# Mutating a nanobody against a Fonsecaea EthD domain-containing protein

Target, an EthD domain-containing protein from Fonsecaea: MVYRVINLVYRSPNMTPEQFRHHYETVHAPLAVECTDPRNAPLSYTRRYVVDTGARPRGIAAPDFDCIAELTFRDEATWLRYLEGLTTGENGKRIAEDSLIFQRAAEAKLSAMELEETTVLSAETS

Starting nanobody (VHH): QVQLQESGGGLVQAGGSLRLSCAASGHASSLQLSGWFRQAPGKEREFVGAIIWYLGKTSYADSVKDRFTISRDNAKNTVYLEMNNLKPEDTAVYYCAANGYIPDDITIPENYDYWGQGTQVTVSS

Predicted structure:
């Protein structure tokens, strides 16, 4: 039972994709970990960066986000405590200030969902 | 950068109701806390109430509790103050305030980074 949070992240217009990825990996993500009470820590925190080589089939639009950030938690309550810790007090201030440096906060999209997962079993193991 | 614009102020008779709106623009979806303050002539700016965006949790000053209600519309980036059973002592300029994080004391004006221009509410007897 995994509570999954997806955040579509848009880089600041003041940064190249490389600067954005560097800041997220070396400054913002470590800051989020530092500001997190271990009791509320996510099970995983994954960033998936868009790579655009310039070669794209006609009719397929480029994505409008720069990164998919995914966090997983044991339940929604843990997610909500995590979020409260990163939005309140000195830790909330630090997170908010750093967010303005590297991302376009108005375009950030946050989805919260519970997943029911199914697995396609092979004919040998059903 | 966030810009806040209040609307809905005016003149109302005692016992009446008004609804104020505070529309946020710019980086509006980055806001975590919005609040209402008011200032009567010759007095300090006073806390009225606040709402935490992601929870919808509200807090109110004792003087307005049970008469005023704060709500929000996430899609419009707008916060509302519904004022009922208005009294002459509610006469003031009402200000919308907001923050990208939730400070330890939400009742202190200096803890808010963004402010509107204010809207006048006048309650006559």
């Amino acid at each position: 039972m995994v509570y999954r949070v997806i955040n579509l992240v848009y880089r600041s217009p003041n940064m190249t994709p490389e600067q954005f990825r560097h800041h997220y990996e070396t400054v913002h993500a470590p800051l989020a970990v530092e500001c997190t009470d271990p009791r509320n820590a996510p099970l995983s925190y994954t960033r998936r960066y868009v790579v655009d080589t310039g070669a794209r089939p006609r009719g397929i639009a480029a994505p409008d986000f720069d990164c998919i950030a995914e966090l997983t938690f044991r339940d929604e309550a843990t997610w909500l405590r995590y979020l409260e810790g990163l939005t309140t007090g000195e830790n909330g201030k630090r997170i908010a200030e750093d967010s303005l440096i590297f991302q376009r906060a108005a375009e950030a999209k946050l989805s919260a969902m519970e997943l029911e997962e199914t697995t396609v079993l092979s004919a040998e193991t059903s | 950068q966030v810009q806040l614009q209040e609307s809905g102020g005016g003149l109302v008779q005692a016992g009446g109701s008004l609804r104020l709106s505070c529309a946020a623009s710019g980086h509006a979806s980055s806001l975590q806390l919005s609040g209402w303050f008011r200032q009567a002539p010759g007095k300090e700016r006073e806390f009225v109430g606040a709402i935490i965006w992601y929870l919808g949790k509200t807090s109110y000053a004792d003087s307005v509790k049970d008469r005023f209600t704060i709500s929000r519309d996430n899609a419009k980036n707008t916060v509302y103050l519904e004022m009922n059973n208005l009294k002459p002592e509610d006469t003031a300029v009402y200000y919308c305030a907001a923050n990208g994080y939730i400070p330890d004391d939400i009742t202190i004006p200096e803890n808010y980074d963004y402010w509107g221009q204010g809207t006048q509410v006048t309650v006559s007897s």

The site comprised target helix residues L83, E84, T87, G92, K93, A96, L100, A105 and A106, plus loop residues T88 and G89. In the binder's CDR1, S29 hydrogen-bonded to the backbone of target A105 and A106, and Q32 rested on T87. Y54 in CDR2 lay against target L83 and E84. In CDR3, Y101 covered target G92 and K93, while I102 touched T88 and formed backbone-to-backbone hydrogen bonds with T87 and G89.

Every structure and effect on binding described here came from computation, not experiment. Each variant was made from the best design so far, called the template. Numbering is sequential along each chain and follows no antibody scheme.

## Y54M+I102L

The first variant changed binder Y54, which lay on target L83 and E84, and I102, which held target T87 to G89. Predicted affinity turned out far lower. No reliable binding pose emerged, and this pair alone could not show which mutation was responsible.

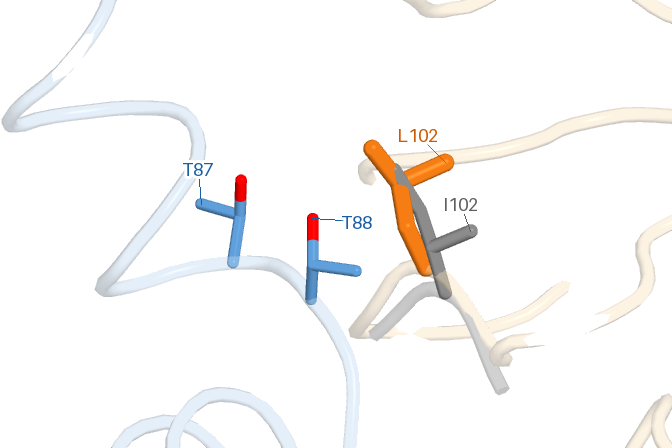
I102L beside target T87 and T88, with the old side chain gray, the new one orange and target residues blue. Only one of the repeated predictions is pictured each time, with dashes for its possible hydrogen bonds; the description keeps to bonds found in a majority of the models.

## G100I+I102H

Binder G100, which grazed target A96, was mutated along with I102, the neighbor of target T88. Computed affinity stood far below that of the template. The complex could not be modelled with confidence, so no contacts explained the loss.

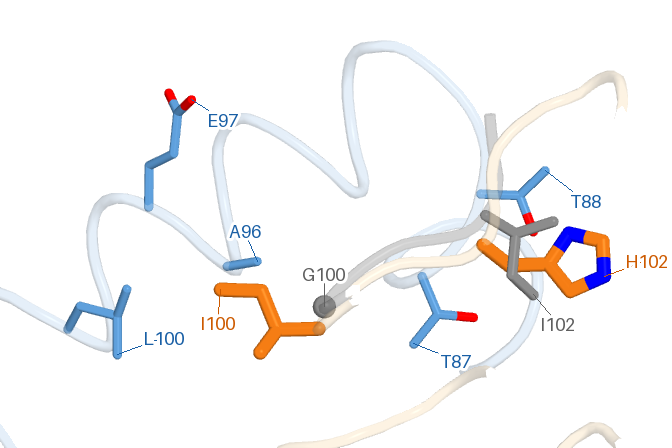
G100I+I102H with target T87, T88, A96, E97 and L100.

## I102L

Here binder I102, hydrogen-bonded to target T87 and G89, was changed alone. Introducing leucine sharply decreased predicted affinity and left the pose uncertain. This mutation was therefore enough to account for the first variant's result. Isoleucine branches at its beta carbon and leucine one carbon further out, so branching next to the backbone may help maintain those hydrogen bonds.

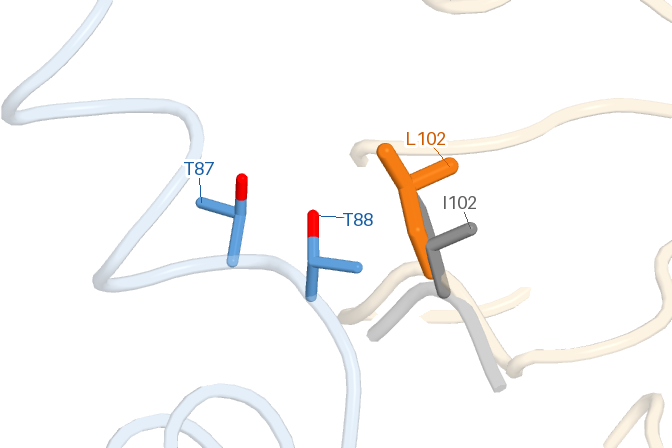
I102L next to target T87 and T88.

## Y54W+D104Q

Binder Y54 rested on target L83 and E84, while D104 only brushed target G89. Modelled binding after these mutations was worse than the template's.

W54 kept both contacts and added target L80, Q104 settled against G89, and binder S29 and S30 gained packing on target A106 and A105, respectively. The extra contacts did not explain the decline, though the bulkier ring or the lost charge may have carried a cost.

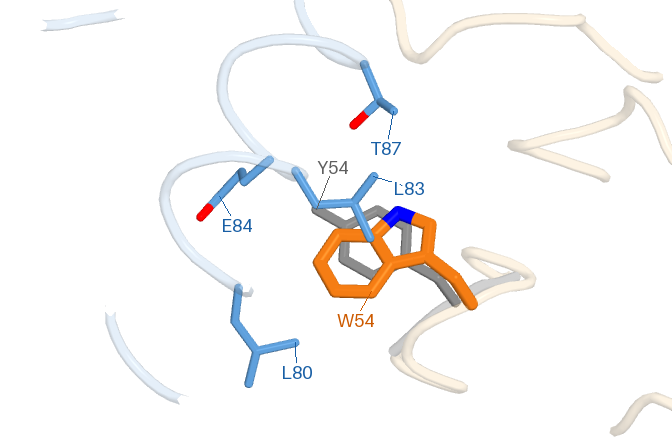
Y54W among target L80, L83, E84 and T87.

## I102H+D104H

Histidines replaced binder I102, which ran along target T87 to G89, and D104, at the edge of G89. The predicted effect on affinity was strongly detrimental, and no dependable pose was found. Both variants containing I102H had now fared badly, suggesting that a polar ring substituted poorly for isoleucine, although it was never tested alone.

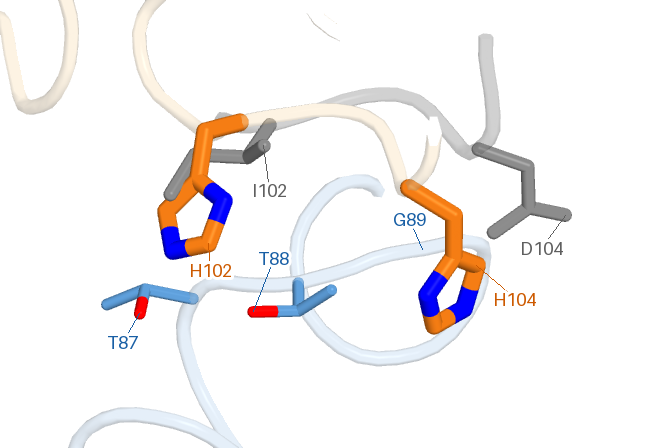
I102H+D104H alongside target T87, T88 and G89.

## G26Q+D104Y

Binder G26 and D104 made only glancing contact with target A106 and G89, respectively. The prediction suggested that these mutations made the nanobody much less potent at binding. Its placement became uncertain. Loss of glycine's flexibility or the bulk of tyrosine could have been responsible, since even peripheral residues can shape a loop.

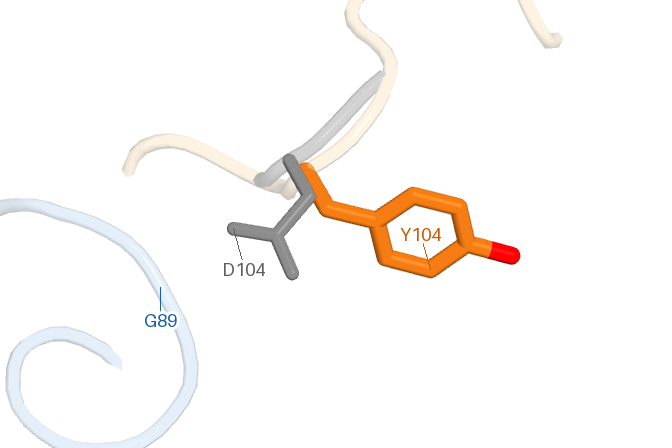
D104Y near target G89, overlaid on the template's pose.

## Q32L+Y101K

Binder Q32 leaned on target T87, and Y101 covered target G92 and K93. Computed affinity following their mutation came out far lower, with no trustworthy pose. A helix glycine such as G92 leaves a flat patch that a ring can cover, whereas lysine offers no ring and might be repelled by K93. The contribution of Q32L remained unknown.

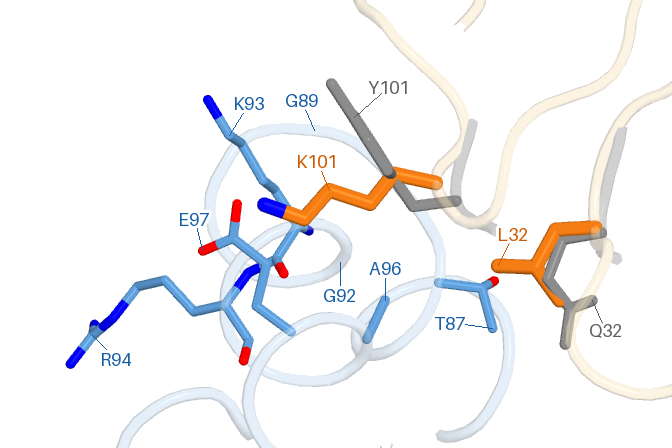
Q32L+Y101K on the template's pose, with target residues including T87, G92, K93 and A96.

## Y101N+D104L

This variant replaced the binder's Y101 ring over target G92 and K93, together with D104 near target G89. Predicted affinity fell far below the template's. No convincing complex was obtained. Asparagine was plausibly too short and polar to cover the helix, although D104L may also have contributed.

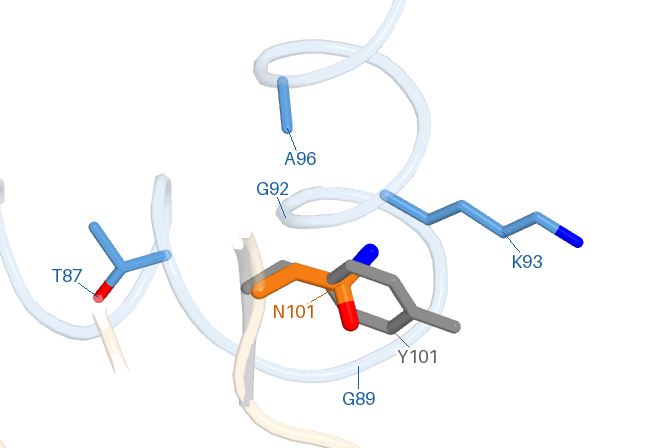
Y101N superimposed on the template's pose, near target T87, G89, G92, K93 and A96.

## H27M+S30I

In CDR1, H27 skimmed target R104, A105 and A106, and S30 scarcely reached A105. Introducing H27M+S30I increased predicted affinity, and this variant became the template.

M27 packed against target A106 and I30 against both A105 and A106, while binder Y54 lost its contact with target E84. Alanine methyl groups offer a small nonpolar surface, which the two hydrophobic side chains probably covered better than their polar predecessors. Neither mutation could be credited separately.

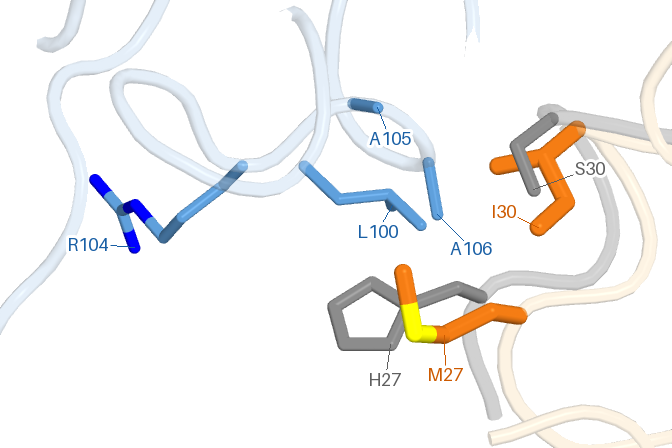
H27M+S30I facing target L100, R104, A105 and A106.

## Y54L+I102V

In the new template, binder Y54 touched only target L83, while I102 packed against target T87 and T88 and retained its hydrogen bonds. Modelled binding after Y54L+I102V was better than the template's, so both mutations were carried forward.

L54 reached target L83 and E84. V102 kept the T88 contact and both backbone hydrogen bonds, and binder Y101 gained target A96. Valine is beta-branched like isoleucine, which may explain why it was accommodated where leucine was not. Leucine at position 54 plausibly suited the aliphatic target L83, but either mutation could have supplied the gain.

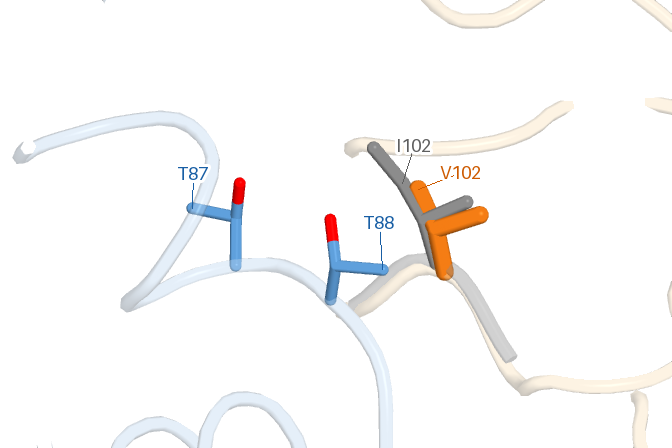
I102V against target T87 and T88.

## Y101V

Binder Y101, now spanning target G92, K93 and A96, was mutated alone. The expected effect on affinity was severely detrimental, and the binder could no longer be placed reliably. This isolated the importance of position 101. Hydrophobicity alone seemed insufficient there, probably because valine lacks the reach and flat face of tyrosine.

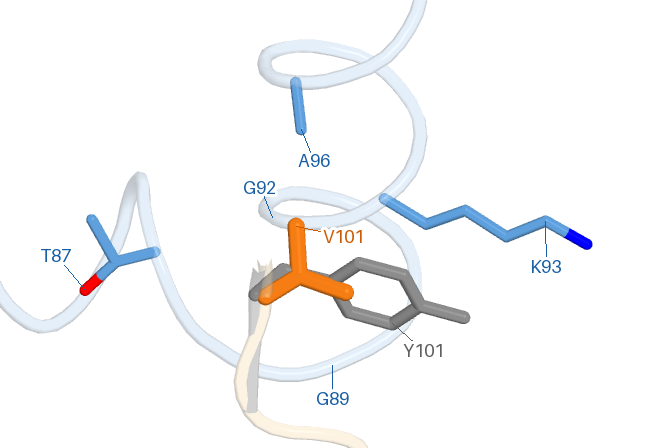
Y101V laid onto the template's pose, with target T87, G89, G92, K93 and A96.

## S29N+L54F

Binder S29 hydrogen-bonded to the backbone of target A106, and L54 sat against target L83 and E84. Together, the mutations were predicted to render the nanobody less potent at binding than the template.

N29 kept the hydrogen bond and added packing on A106, while F54 touched the same residues as leucine, so the contacts gave no clear cause. As with tryptophan, a ring at position 54 may have fitted less comfortably, but S29N could not be ruled out.

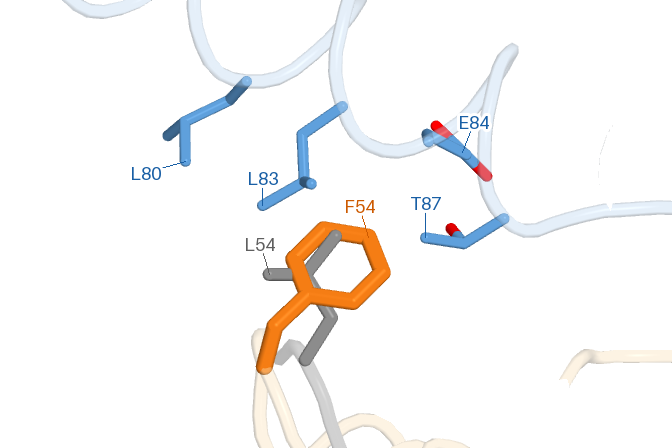
L54F beside target L80, L83, E84 and T87.

## L54G

This mutation removed the binder side chain that lay on target L83 and E84. Predicted affinity turned out lower. G54 made no lasting contact with the target, which suggested that leucine's packing had been useful, although added backbone flexibility could also have mattered.

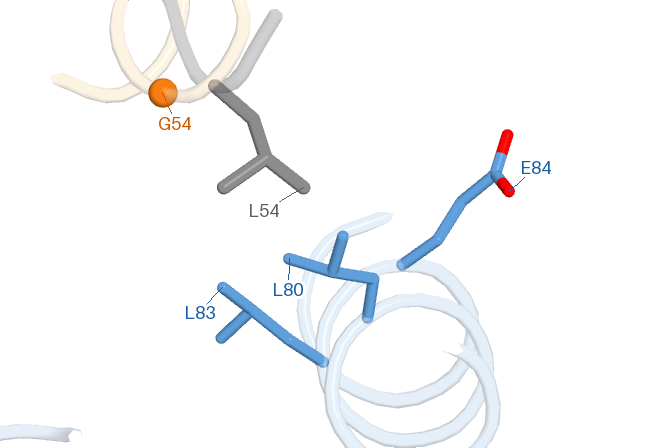
L54G opposite target L80, L83 and E84.

## M27W+Y101Q

Binder M27 rested on target A106, and Y101 on target G92, K93 and A96. Computed affinity after this pair stood far beneath that of the template, and the pose was unresolved. The result matched every other replacement of Y101, making loss of that ring the likely cause and revealing little about W27.

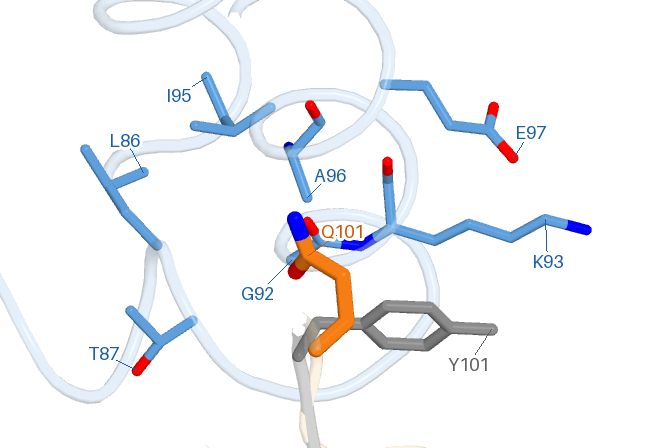
Y101Q placed on the template's pose, among target residues including G92, K93 and A96.

## G100F

Binder G100 had no side chain and made only marginal contact with target A96. Introducing phenylalanine raised predicted affinity, and G100F joined the template.

Binder F100 packed against target L100, as did binder M27, while Y101 gave up its contact with target A96. The ring probably completed a hydrophobic cluster in which CDR1 and CDR3 shared the target leucine. The earlier G100I had been paired with I102H, so its poor result had never shown that this position needed glycine.

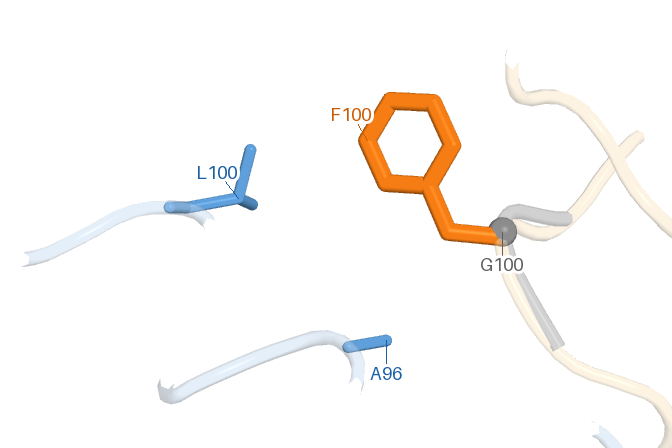
G100F with target A96 and L100.

## Q32K+T107S

Binder Q32 lay against target T87, whereas T107 had no persistent target contact. Modelled binding was about on par with that of the template, which was retained. K32 still touched T87, and S107 stayed out of the interface. Glutamine and lysine both have a methylene stem, which may have been all this contact required.

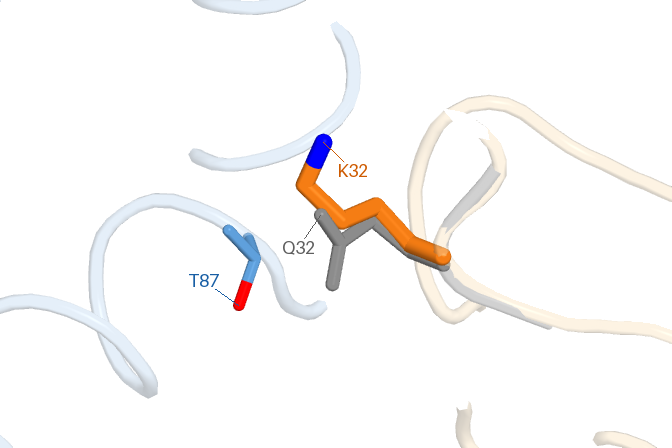
Q32K next to target T87.

## D104E+T107S

Binder D104, which grazed target G89, was lengthened by one carbon, and the noncontacting T107 again became serine. Essentially no effect on affinity was predicted, and the template stayed unchanged. E104 remained at the fringe of G89, and S107 found no partner. These conservative mutations presumably preserved the loop's charge and shape.

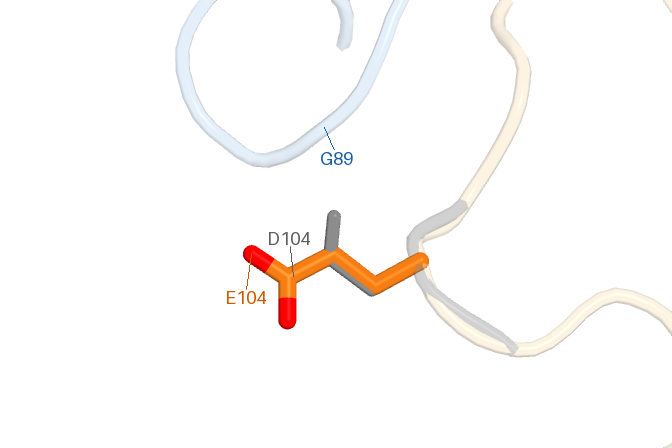
D104E close to target G89.

## The final design: H27M+S30I+Y54L+G100F+I102V

The best design carried these five mutations. It was predicted to bind far better than the starting nanobody, and its interface was modelled with confidence.

Final sequence: QVQLQESGGGLVQAGGSLRLSCAASGMASILQLSGWFRQAPGKEREFVGAIIWLLGKTSYADSVKDRFTISRDNAKNTVYLEMNNLKPEDTAVYYCAANFYVPDDITIPENYDYWGQGTQVTVSS

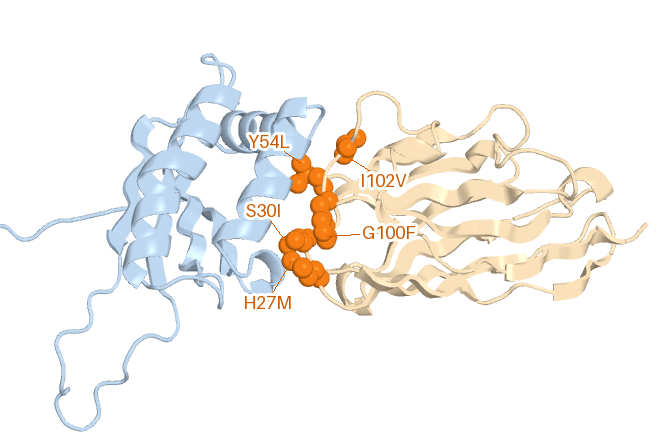
The whole final complex, with the target pale blue, the binder pale orange and side chains that differ from the start as orange spheres.

## What this target wants from a binder

The predictions favored a CDR3 anchored by Y101 and a beta-branched residue at position 102. The tyrosine covered target G92 and K93, while valine or isoleucine packed on target T88 and made backbone hydrogen bonds with T87 and G89.

Around that anchor, they favored nonpolar side chains facing nonpolar target surface: F100 on target L100, M27 and I30 together over the patch formed by target L100, A105 and A106, and a medium-sized aliphatic L54 on target L83 and E84. Binder S29 supplied a hydrogen bond to the backbone of target A106, and either glutamine or lysine at position 32 served against target T87.

The clearest things to avoid were replacing binder Y101, putting leucine at 102 and removing the side chain at 54. Paired mutations also cast doubt on histidine at 102, tryptophan or phenylalanine at 54, and nonacidic residues at 104. Additional contacts did not by themselves ensure better predicted binding.